# Antibody substitutions against ThiS

The target is the bacterial sulfur carrier protein ThiS: MQITINGKARAVRPGLTVTELVEELELRPQEVAVELNQSLVNRAKRDATVLAEGDSLELVTLVGGG

The starting antibody Fv, numbered sequentially along each chain, is: VH: QVQLQESGPGLVKPSETLSLTCTVSGGLISLRTQPYGWIRQPPGKGLEWIGSIVGNRFIFYNPSLKSRVTISVDTSKNQFSLKMNSMTAADTAVYYCARGRDAIEIGNILTFNPNMVYWGQGTLVTVSS VL: QSALTQPPSVSGAPGQRVAISCTGSSANIGADHYVHWYQQLPRTAPKLLIYGNSNRPSGVPDRFSGSQSGTSASLVITGLQPEDEADYFCQSADDIDDSAVFGTGTKVTVL

Here is the predicted structure of the unmutated complex.
């Protein structure tokens, strides 16, 4: 299925969760903020949030170290 | 030479809405790369984070204030704003606007440092009947 | 929202070492969130002193150092100077919504 991440199309397997997407992108979960279809998906909700065809995601990392 | 300056009323009546504006000078607001936030400090007390805007779309609020706080940006005026409804005496504080360091883009993902480097001078808001 | 606990005050003579604790929980510092420290001189805005647990911004003297272990962090000032008399606040993030949380603040008094 096709989703959009930060304005770029990406093919992903059906049934992929937000947690699994963060892992596949090799991002540290505590450093990531995720917005799905203009709604924030906090870390506690990521495991239960399943992606669908045409979903639009915005991702940033929030780091504090140098 | 980026500078931030808070402006708005110094006195607000109980139950009314506070509106504060932060004007940025010495550079243009870029929501994509620049995190901005509001912090307050009651007289003689500690710092309390109110909320932040990060990466164009990410707006985070202190959970204890979220129901009555709105942060917004007007890039045409180079300003960002705080609106807080239902003010009480407990909301009397110095209100600061602040900005963090510019984000770094690595690949398709922006990396922000959410700590605040540039601070306004603060504005005292008194809630009094 | 969870608060980070700091001692209300610490004191030391010029040249001495003081340490300020910042105690959080498994939801913030214990969830591997970074700790930042701010110095607030009287009647001024806070200034970033330490970020990412232990990094000093340019212009901050090396007598300021930070560390983190488990659910706690520490700011250490060595060679205490009269100008170090200020309030010090730690800051971290909550696991939920990446919300920021400040410590309760510590007044450093130079004797």
């Amino acid at each position: 299925m096709q989703i959009t991440i930060n304005g770029k199309a990406r093919a992903v397997r059906p049934g992929l969760t937000v947690t699994e997407l963060v892992e596949e992108l090799e991002l540290r979960p505590q450093e990531v903020a995720v917005e799905l279809n203009q709604s924030l998906v906090n870390r506690a909700k990521r495991d239960a949030t399943v992606l669908a065809e045409g979903d639009s995601l915005e991702l940033v990392t929030l780091v504090g170290g140098g | 030479q980026v500078q931030l300056q808070e402006s708005g009323p110094g006195l607000v009546k109980p139950s009314e809405t506070l509106s504060l504006t932060c004007t940025v000078s010495g550079g243009l607001i870029s929501l994509r790369t620049q995190p901005y936030g509001w912090i307050r400090q009651p007289p003689g007390k500690g710092l309390e984070w109110i909320g932040s805007i990060v990466g164009n779309r990410f707006i985070f609020y202190n959970p204890s204030l979220k129901s009555r706080v709105t942060i917004s940006v007007d890039t045409s005026k180079n300003q960002f704003s705080l609106k807080m409804n239902s003010m009480t005496a407990a909301d009397t504080a110095v209100y600061y606007c602040a900005r963090g360091r510019d984000a770094i883009e690595i690949g398709n993902i922006l990396t922000f440092n959410p700590n605040m480097v540039y601070w306004g001078q603060g504005t005292l808001v008194t809630v009094s009947s | 929202q969870s608060a980070l606990t700091q001692p209300p005050s610490v004191s030391g003579a010029p040249g001495q070492r003081v340490a300020i604790s910042c105690t959080g929980s498994s939801a913030n510092i214990g969830a591997d969130h970074y700790v930042h420290w701010y110095q607030q001189l009287p009647r001024t805005a806070p200034k970033l002193l330490i970020y990412g647990n232990s990094n000093r911004p340019s212009g901050v003297p090396d007598r300021f150092s930070g560390s983190q272990s488990g659910t706690s962090a520490s700011l250490v000032i060595t060679g205490l100077q009269p100008e170090d008399e200020a309030d010090y606040f730690c800051q971290s993030a909550d696991d939920i919504d990446d919300s920021a949380v400040f410590g309760t603040g510590t007044k450093v008094t130079v004797l």

All structures and binding changes here come from a model's prediction of each variant's interface, not from measurement.

## Heavy-chain T111H and light-chain H33R

What happens with heavy-chain T111H in CDR-H3 and light-chain H33R in CDR-L1?

Prediction: Computed binding goes up, and this pair becomes the incumbent, the best design so far. H111 keeps threonine's hydrogen bond to target T61 and lies against that residue instead of V63. R33 trades packing against target Q30 for a hydrogen bond to its backbone. These contacts may outweigh losses elsewhere, including light-chain D32's salt bridge to target R28, but neither substitution can be credited alone.

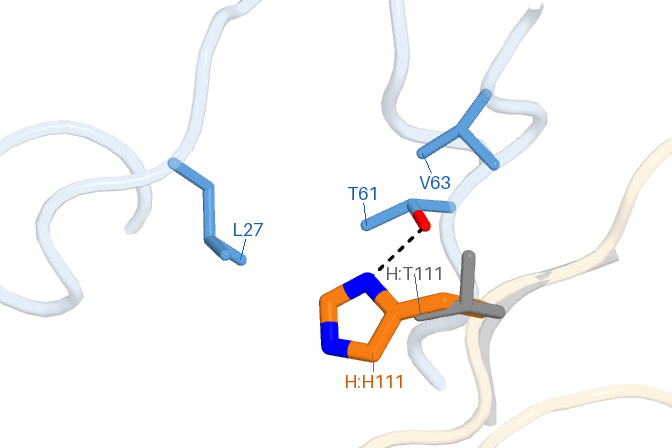
Heavy-chain T111H near target L27, T61 and V63, with the old side chain gray, the new one orange and target residues blue. The close-ups each come from a single predicted structure, whose polar contacts are dashed; the discussion ignores those that don't recur across predictions.

## Heavy-chain V54Y

How does heavy-chain V54Y in CDR-H2 fare?

Prediction: It ranks better and is carried forward. Valine only grazes target L62, whereas tyrosine rests against it, probably covering more of this hydrophobic side chain. The salt bridge between light-chain D32 and target R28 also returns.

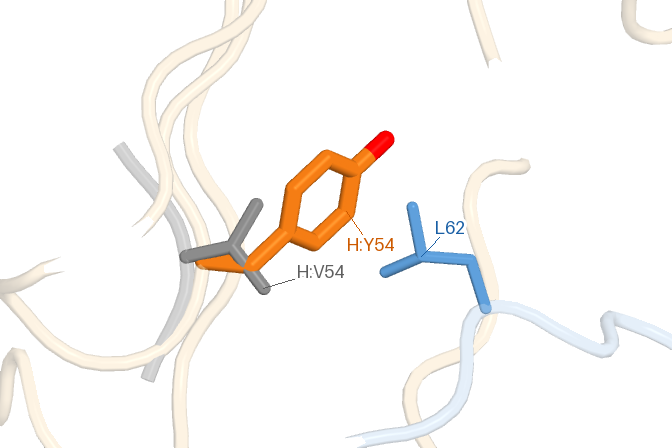
Heavy-chain V54Y beside target L62.

## Light-chain G52D

What does light-chain G52D do in CDR-L2?

Prediction: The substitution is predicted to be harmless, and the incumbent stays. Glycine only brushes target G64 and G65, and aspartate finds no lasting partner. The target's glycine tail has no side chains for a charge to pair with.

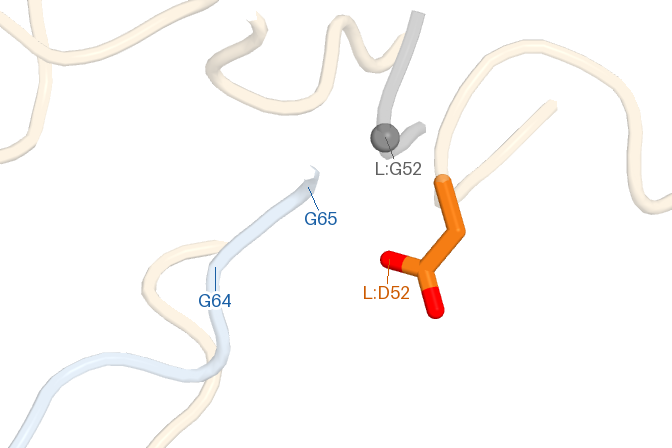
Light-chain G52D near target G64 and G65.

## Heavy-chain N113I and light-chain R33G

What follows from heavy-chain N113I in CDR-H3 with light-chain R33G?

Prediction: Computed binding holds level, so neither is kept. Isoleucine settles against target G64 and G65, which asparagine hardly reaches, while glycine gives up arginine's hydrogen bond to the target Q30 backbone. Gain and loss may cancel, or both may matter little.

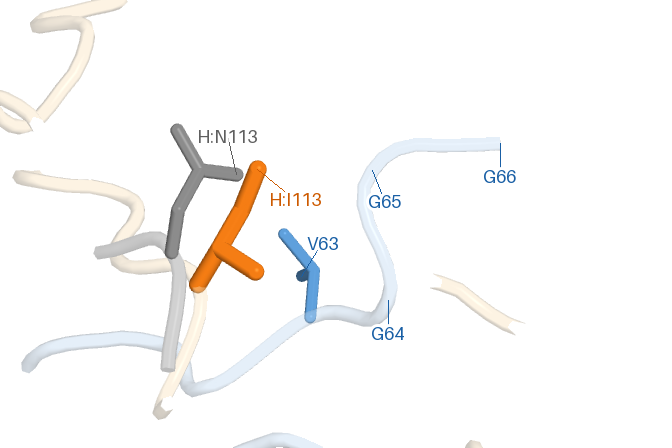
Heavy-chain N113I with target V63, G64, G65 and G66.

## Heavy-chain P114I and light-chain D98L

Where do heavy-chain P114I in CDR-H3 and light-chain D98L in CDR-L3 take the design?

Prediction: The pair is predicted to be helpful, and both join the incumbent. Proline touches target V63, while isoleucine reaches L62 too. L98 extends aspartate's contact with target L62 to E31 and A33. Leucine plausibly suits a partly hydrophobic patch with an acidic neighbour better than aspartate does. Heavy-chain N115 also gains a hydrogen bond to the target G64 backbone. This step does not separate the two contributions.

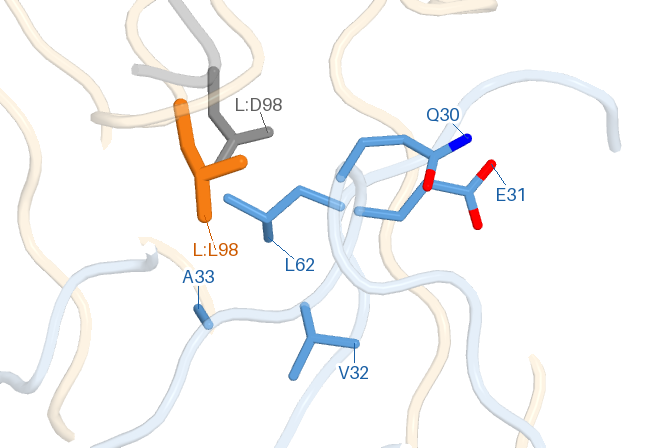
Light-chain D98L with target Q30, E31, V32, A33 and L62.

## Light-chain D32Q

What is the effect of light-chain D32Q in CDR-L1?

Prediction: It ranks about the same and is not adopted. Glutamine loses the salt bridge to target R28 but keeps the backbone hydrogen bond to that residue. The charge itself appears dispensable.

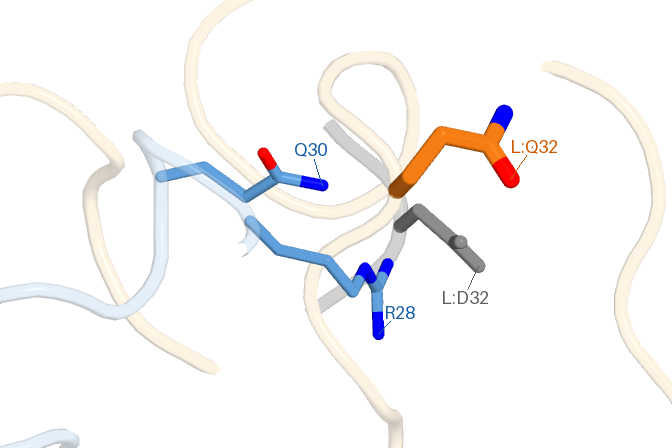
Light-chain D32Q near target R28 and Q30.

## Heavy-chain F60Y and R101N

How do heavy-chain F60Y in CDR-H2 and R101N in CDR-H3 compare with the incumbent?

Prediction: Computed binding hardly moves, and the incumbent stands. Phenylalanine contacts target L40 and L62, while tyrosine retains only L62, which may be enough. Neither residue at heavy-chain 101 engages the target consistently.

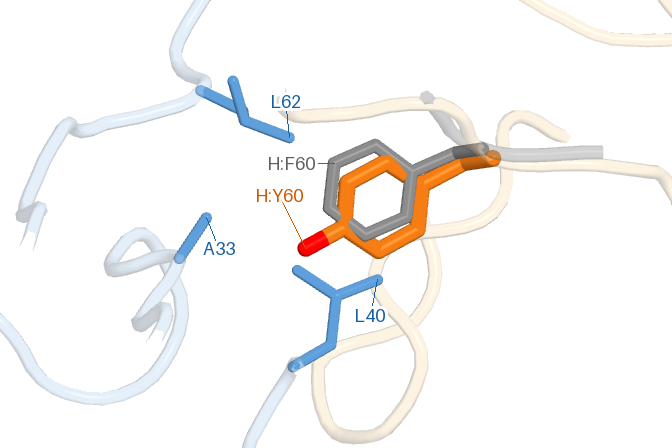
Heavy-chain F60Y with target A33, L40 and L62.

## Heavy-chain Y54S

What comes of heavy-chain Y54S?

Prediction: Computed binding goes down, so tyrosine stays. Serine scarcely reaches target L62, and several hydrogen bonds rearrange elsewhere. With valine and serine both trailing tyrosine, this position seems to need a side chain large enough to cover that leucine.

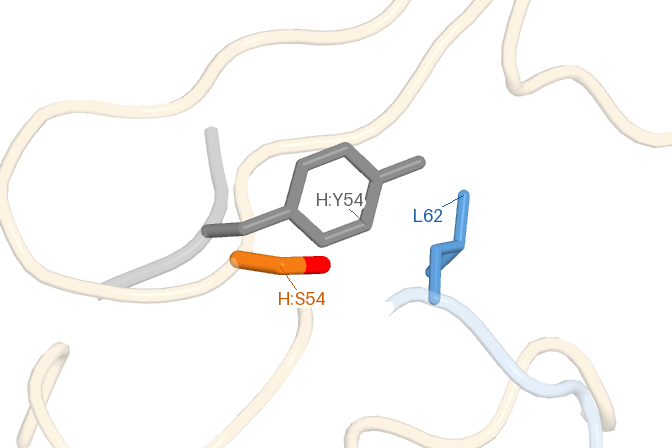
Heavy-chain Y54S beside target L62.

## Heavy-chain F58L

How does CDR-H2 respond to heavy-chain F58L?

Prediction: The substitution is predicted to be harmful and is dropped. Phenylalanine spreads across target A33, V34, E35, L40, E58 and V60, mostly strand residues. Leucine lets go of V34, L40 and E58. Though also hydrophobic, it probably cannot match the ring's broad, flat face.

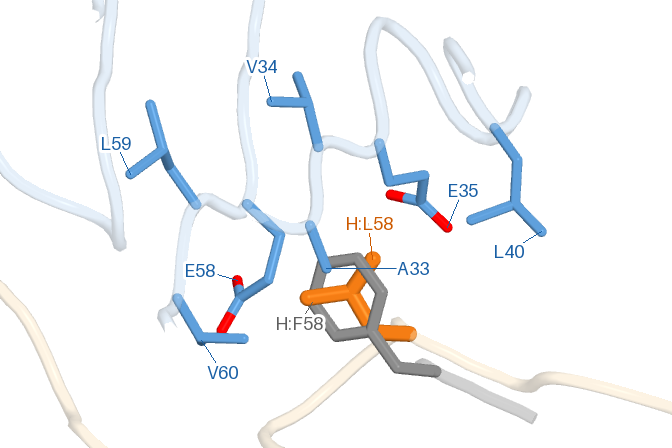
Heavy-chain F58L against target A33, V34, E35, L40, E58, L59 and V60.

## Heavy-chain F60L and light-chain D32S

What about heavy-chain F60L together with light-chain D32S?

Prediction: This variant ranks worse and is set aside. Leucine makes only glancing contact with target L40 and L62, where phenylalanine sits firmly. Serine loses both the salt bridge and the backbone hydrogen bond to target R28. Since D32Q tolerates losing the charge, the lost ring or hydrogen bond is a likelier cause, though neither is isolated.

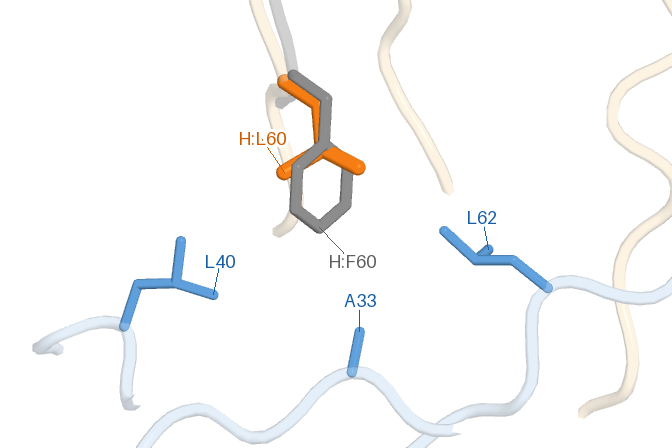
Heavy-chain F60L with target A33, L40 and L62.

## Heavy-chain F58Y

What does heavy-chain F58Y bring?

Prediction: Computed binding goes down, and phenylalanine remains. Tyrosine adds a hydrogen bond to target E58 but loses contact with A33, V34 and L40. Its hydroxyl may draw the ring away from those residues. Leucine also loses V34 and L40, suggesting that full coverage of this patch is worth more than an extra polar bond.

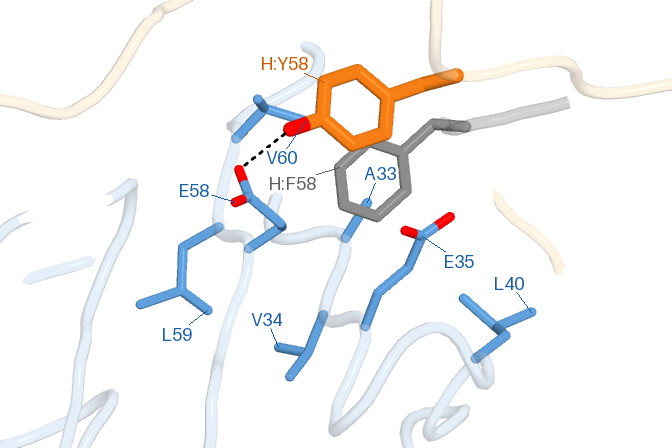
Heavy-chain F58Y against target A33, V34, E35, L40, E58, L59 and V60.

## Heavy-chain N108E and F112M

How do heavy-chain N108E and F112M, both in CDR-H3, turn out?

Prediction: They rank far worse, and neither is kept. Glutamate gains a salt bridge to target R10 and retains the backbone bond to N6, but loses asparagine's contact with K8 and hydrogen bond to the I5 backbone. Unlike an amide, a carboxylate cannot donate a hydrogen bond. Methionine preserves phenylalanine's contacts with target V60 and L62 and its backbone bonds to T61 and V63. The contacts point toward N108E, but losing the ring may also matter.

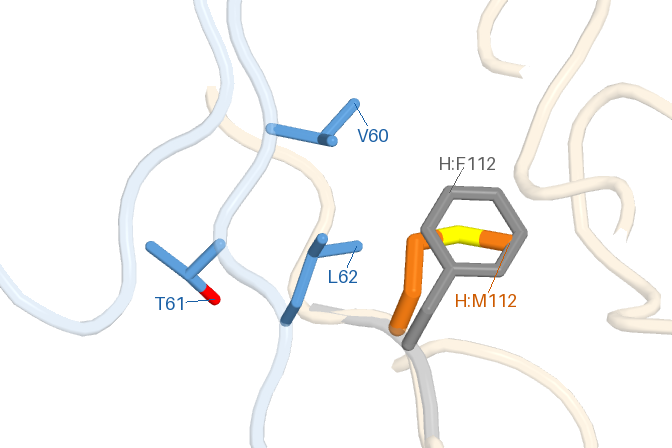
Heavy-chain F112M with target V60, T61 and L62.

## Light-chain Y34H

Which way does light-chain Y34H in CDR-L1 move the design?

Prediction: Computed binding goes up, giving a new incumbent. Tyrosine leans on target V63 and G65, whereas histidine hydrogen-bonds to R28. The smaller ring, whose nitrogen can accept a hydrogen bond, may suit this polar loop. Light-chain D95 and I96 also gain contacts with target Q30 and N42, respectively.

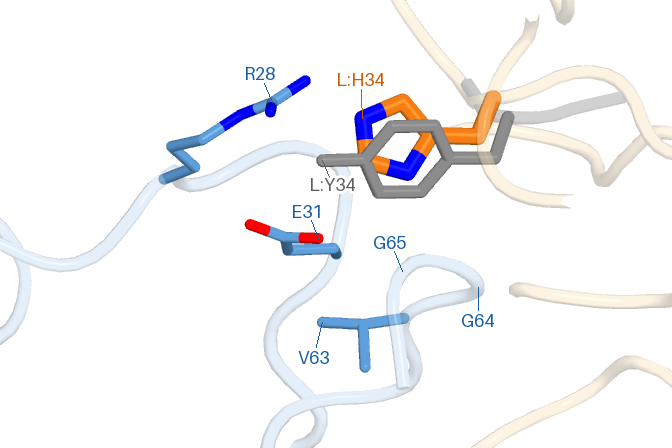
Light-chain Y34H with target R28, E31, V63, G64 and G65.

## Heavy-chain H111L and light-chain D32L

What results from heavy-chain H111L with light-chain D32L?

Prediction: The pair is predicted to be very harmful and is discarded. The model cannot place this variant reliably, so its contacts are unknown. Leucine side chains can reproduce neither H111's hydrogen bond to target T61 nor D32's salt bridge to target R28. D32Q suggests that the lost charge alone is not the explanation.

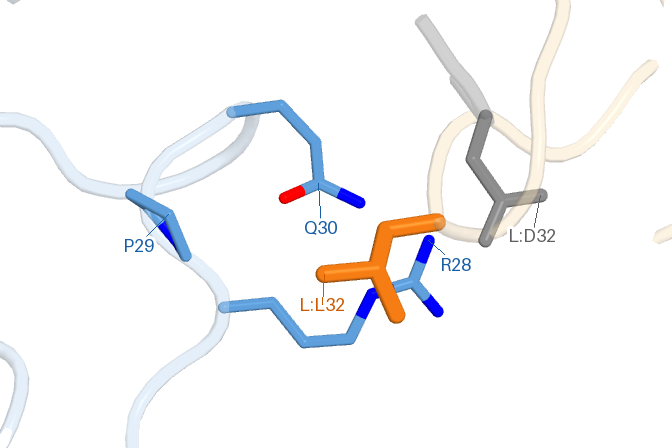
Light-chain D32L, laid onto the earlier design's pose, near target R28, P29 and Q30.

## Heavy-chain L110I

What changes with heavy-chain L110I in CDR-H3?

Prediction: It ranks worse, so leucine stays. Both residues make the same backbone hydrogen bond with target T61, and the local contacts do not explain the drop. Isoleucine's branching near the backbone might reshape the loop, and elsewhere light-chain I96 loses contact with target N42 and R43.

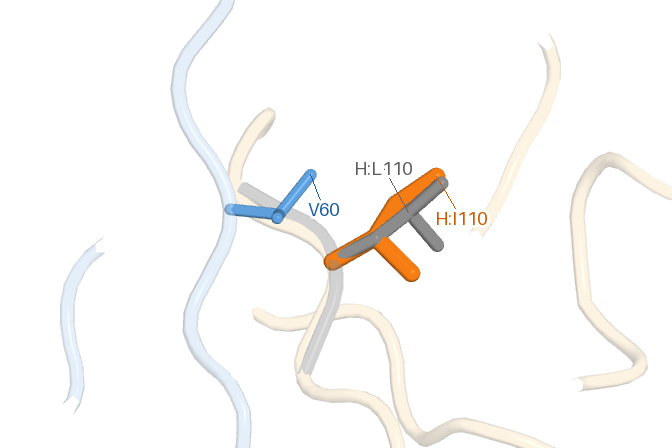
Heavy-chain L110I near target V60.

## Light-chain G52N and I96Y

How do light-chain G52N and, in CDR-L3, I96Y perform together?

Prediction: Computed binding goes down, leaving the incumbent in place. In that design G52 forms a backbone hydrogen bond with target G64, which asparagine loses. Isoleucine nestles against target N42, R43 and A44, while tyrosine only skims the first two. Heavy-chain I114 also loses its hold on target L62 and V63. Added bulk at either position may disturb the fit.

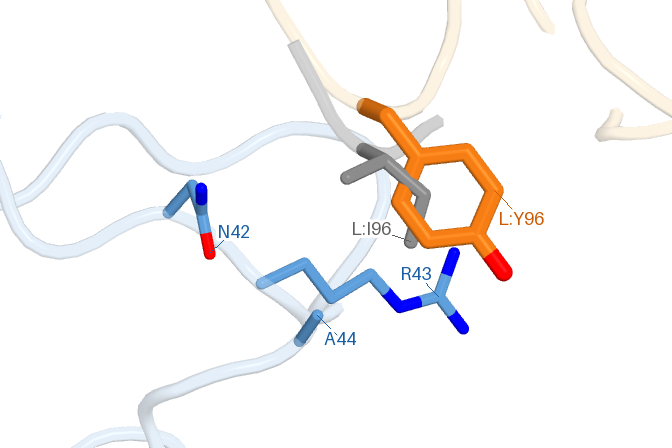
Light-chain I96Y with target N42, R43 and A44.

## Light-chain D95T and I96S

What do light-chain D95T and I96S do in CDR-L3?

Prediction: They are predicted to be harmless but are not carried forward. Threonine replaces aspartate's salt bridge to target R43 with a hydrogen bond and drops the Q30 contact. Serine gives up most of isoleucine's contact with target N42, R43 and A44. This patch seems forgiving, so lost packing here probably does not by itself explain the previous step.

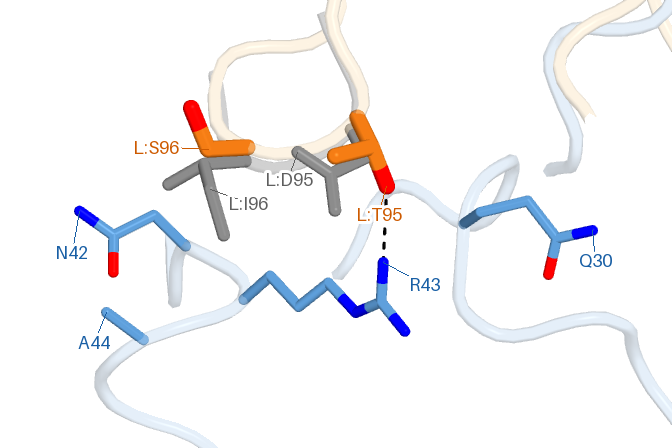
Light-chain D95T and I96S with target Q30, N42, R43 and A44.

## Heavy-chain H111S and F112T

Where do heavy-chain H111S and F112T leave the design?

Prediction: Computed binding falls sharply, and both are rejected. Serine loses histidine's hydrogen bond and close contact with target T61. Threonine keeps phenylalanine's V60 contact and backbone bonds to target T61 and V63. Yet the pose shifts, and heavy-chain Y54 and F60 come away from target L62. The larger side chains may help set the antibody's orientation, though their roles are not separated.

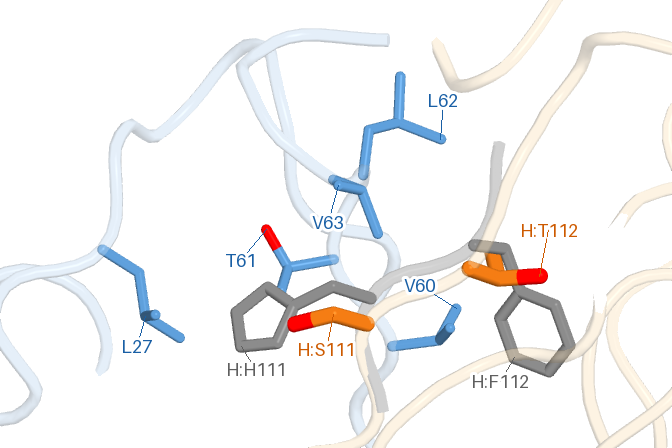
Heavy-chain H111S and F112T with target L27, V60, T61, L62 and V63.

## The resulting design

The best design carries heavy-chain V54Y, T111H and P114I, and light-chain H33R, Y34H and D98L. It ranks far better than the start, with a confidently predicted interface.

Its sequence is: VH: QVQLQESGPGLVKPSETLSLTCTVSGGLISLRTQPYGWIRQPPGKGLEWIGSIYGNRFIFYNPSLKSRVTISVDTSKNQFSLKMNSMTAADTAVYYCARGRDAIEIGNILHFNINMVYWGQGTLVTVSS VL: QSALTQPPSVSGAPGQRVAISCTGSSANIGADRHVHWYQQLPRTAPKLLIYGNSNRPSGVPDRFSGSQSGTSASLVITGLQPEDEADYFCQSADDIDLSAVFGTGTKVTVL

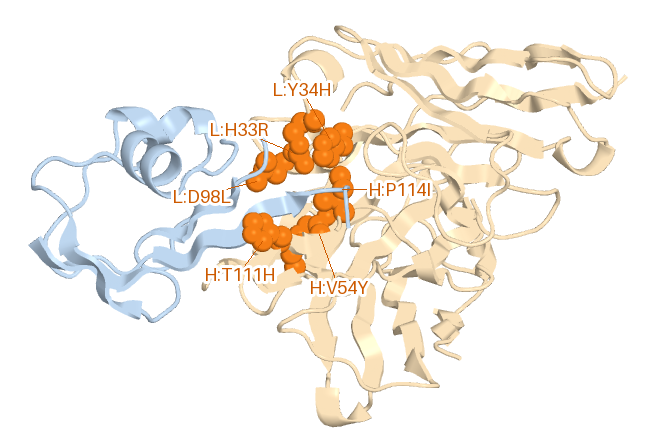
The whole final complex, with the target pale blue, the binder pale orange and side chains that differ from the start as orange spheres.

## What ThiS wants from a binder

The predictions favor a CDR-H3 whose backbone pairs with target T61 and V63. They support keeping heavy-chain L110, H111 and F112 along this strand, and N108 to bond with the target I5 backbone. The largest predicted losses all involve heavy-chain 111 or 112, though always alongside another substitution.

They also favor hydrophobic cover. Heavy-chain 58 does best with phenylalanine across the patch around target A33, V34, L40 and V60. Target L62 is best surrounded by aromatic rings at heavy-chain 54 and 60 and aliphatic side chains at heavy-chain 114 and light-chain 98.

At the polar edge, the predictions favor histidine at light-chain 34 to bond with target R28, while the salt bridges from light-chain 32 and 95 appear optional. They argue against shrinking the central rings, adding a hydroxyl at heavy-chain 58, or giving up close packing and backbone hydrogen bonds for a new side-chain partner.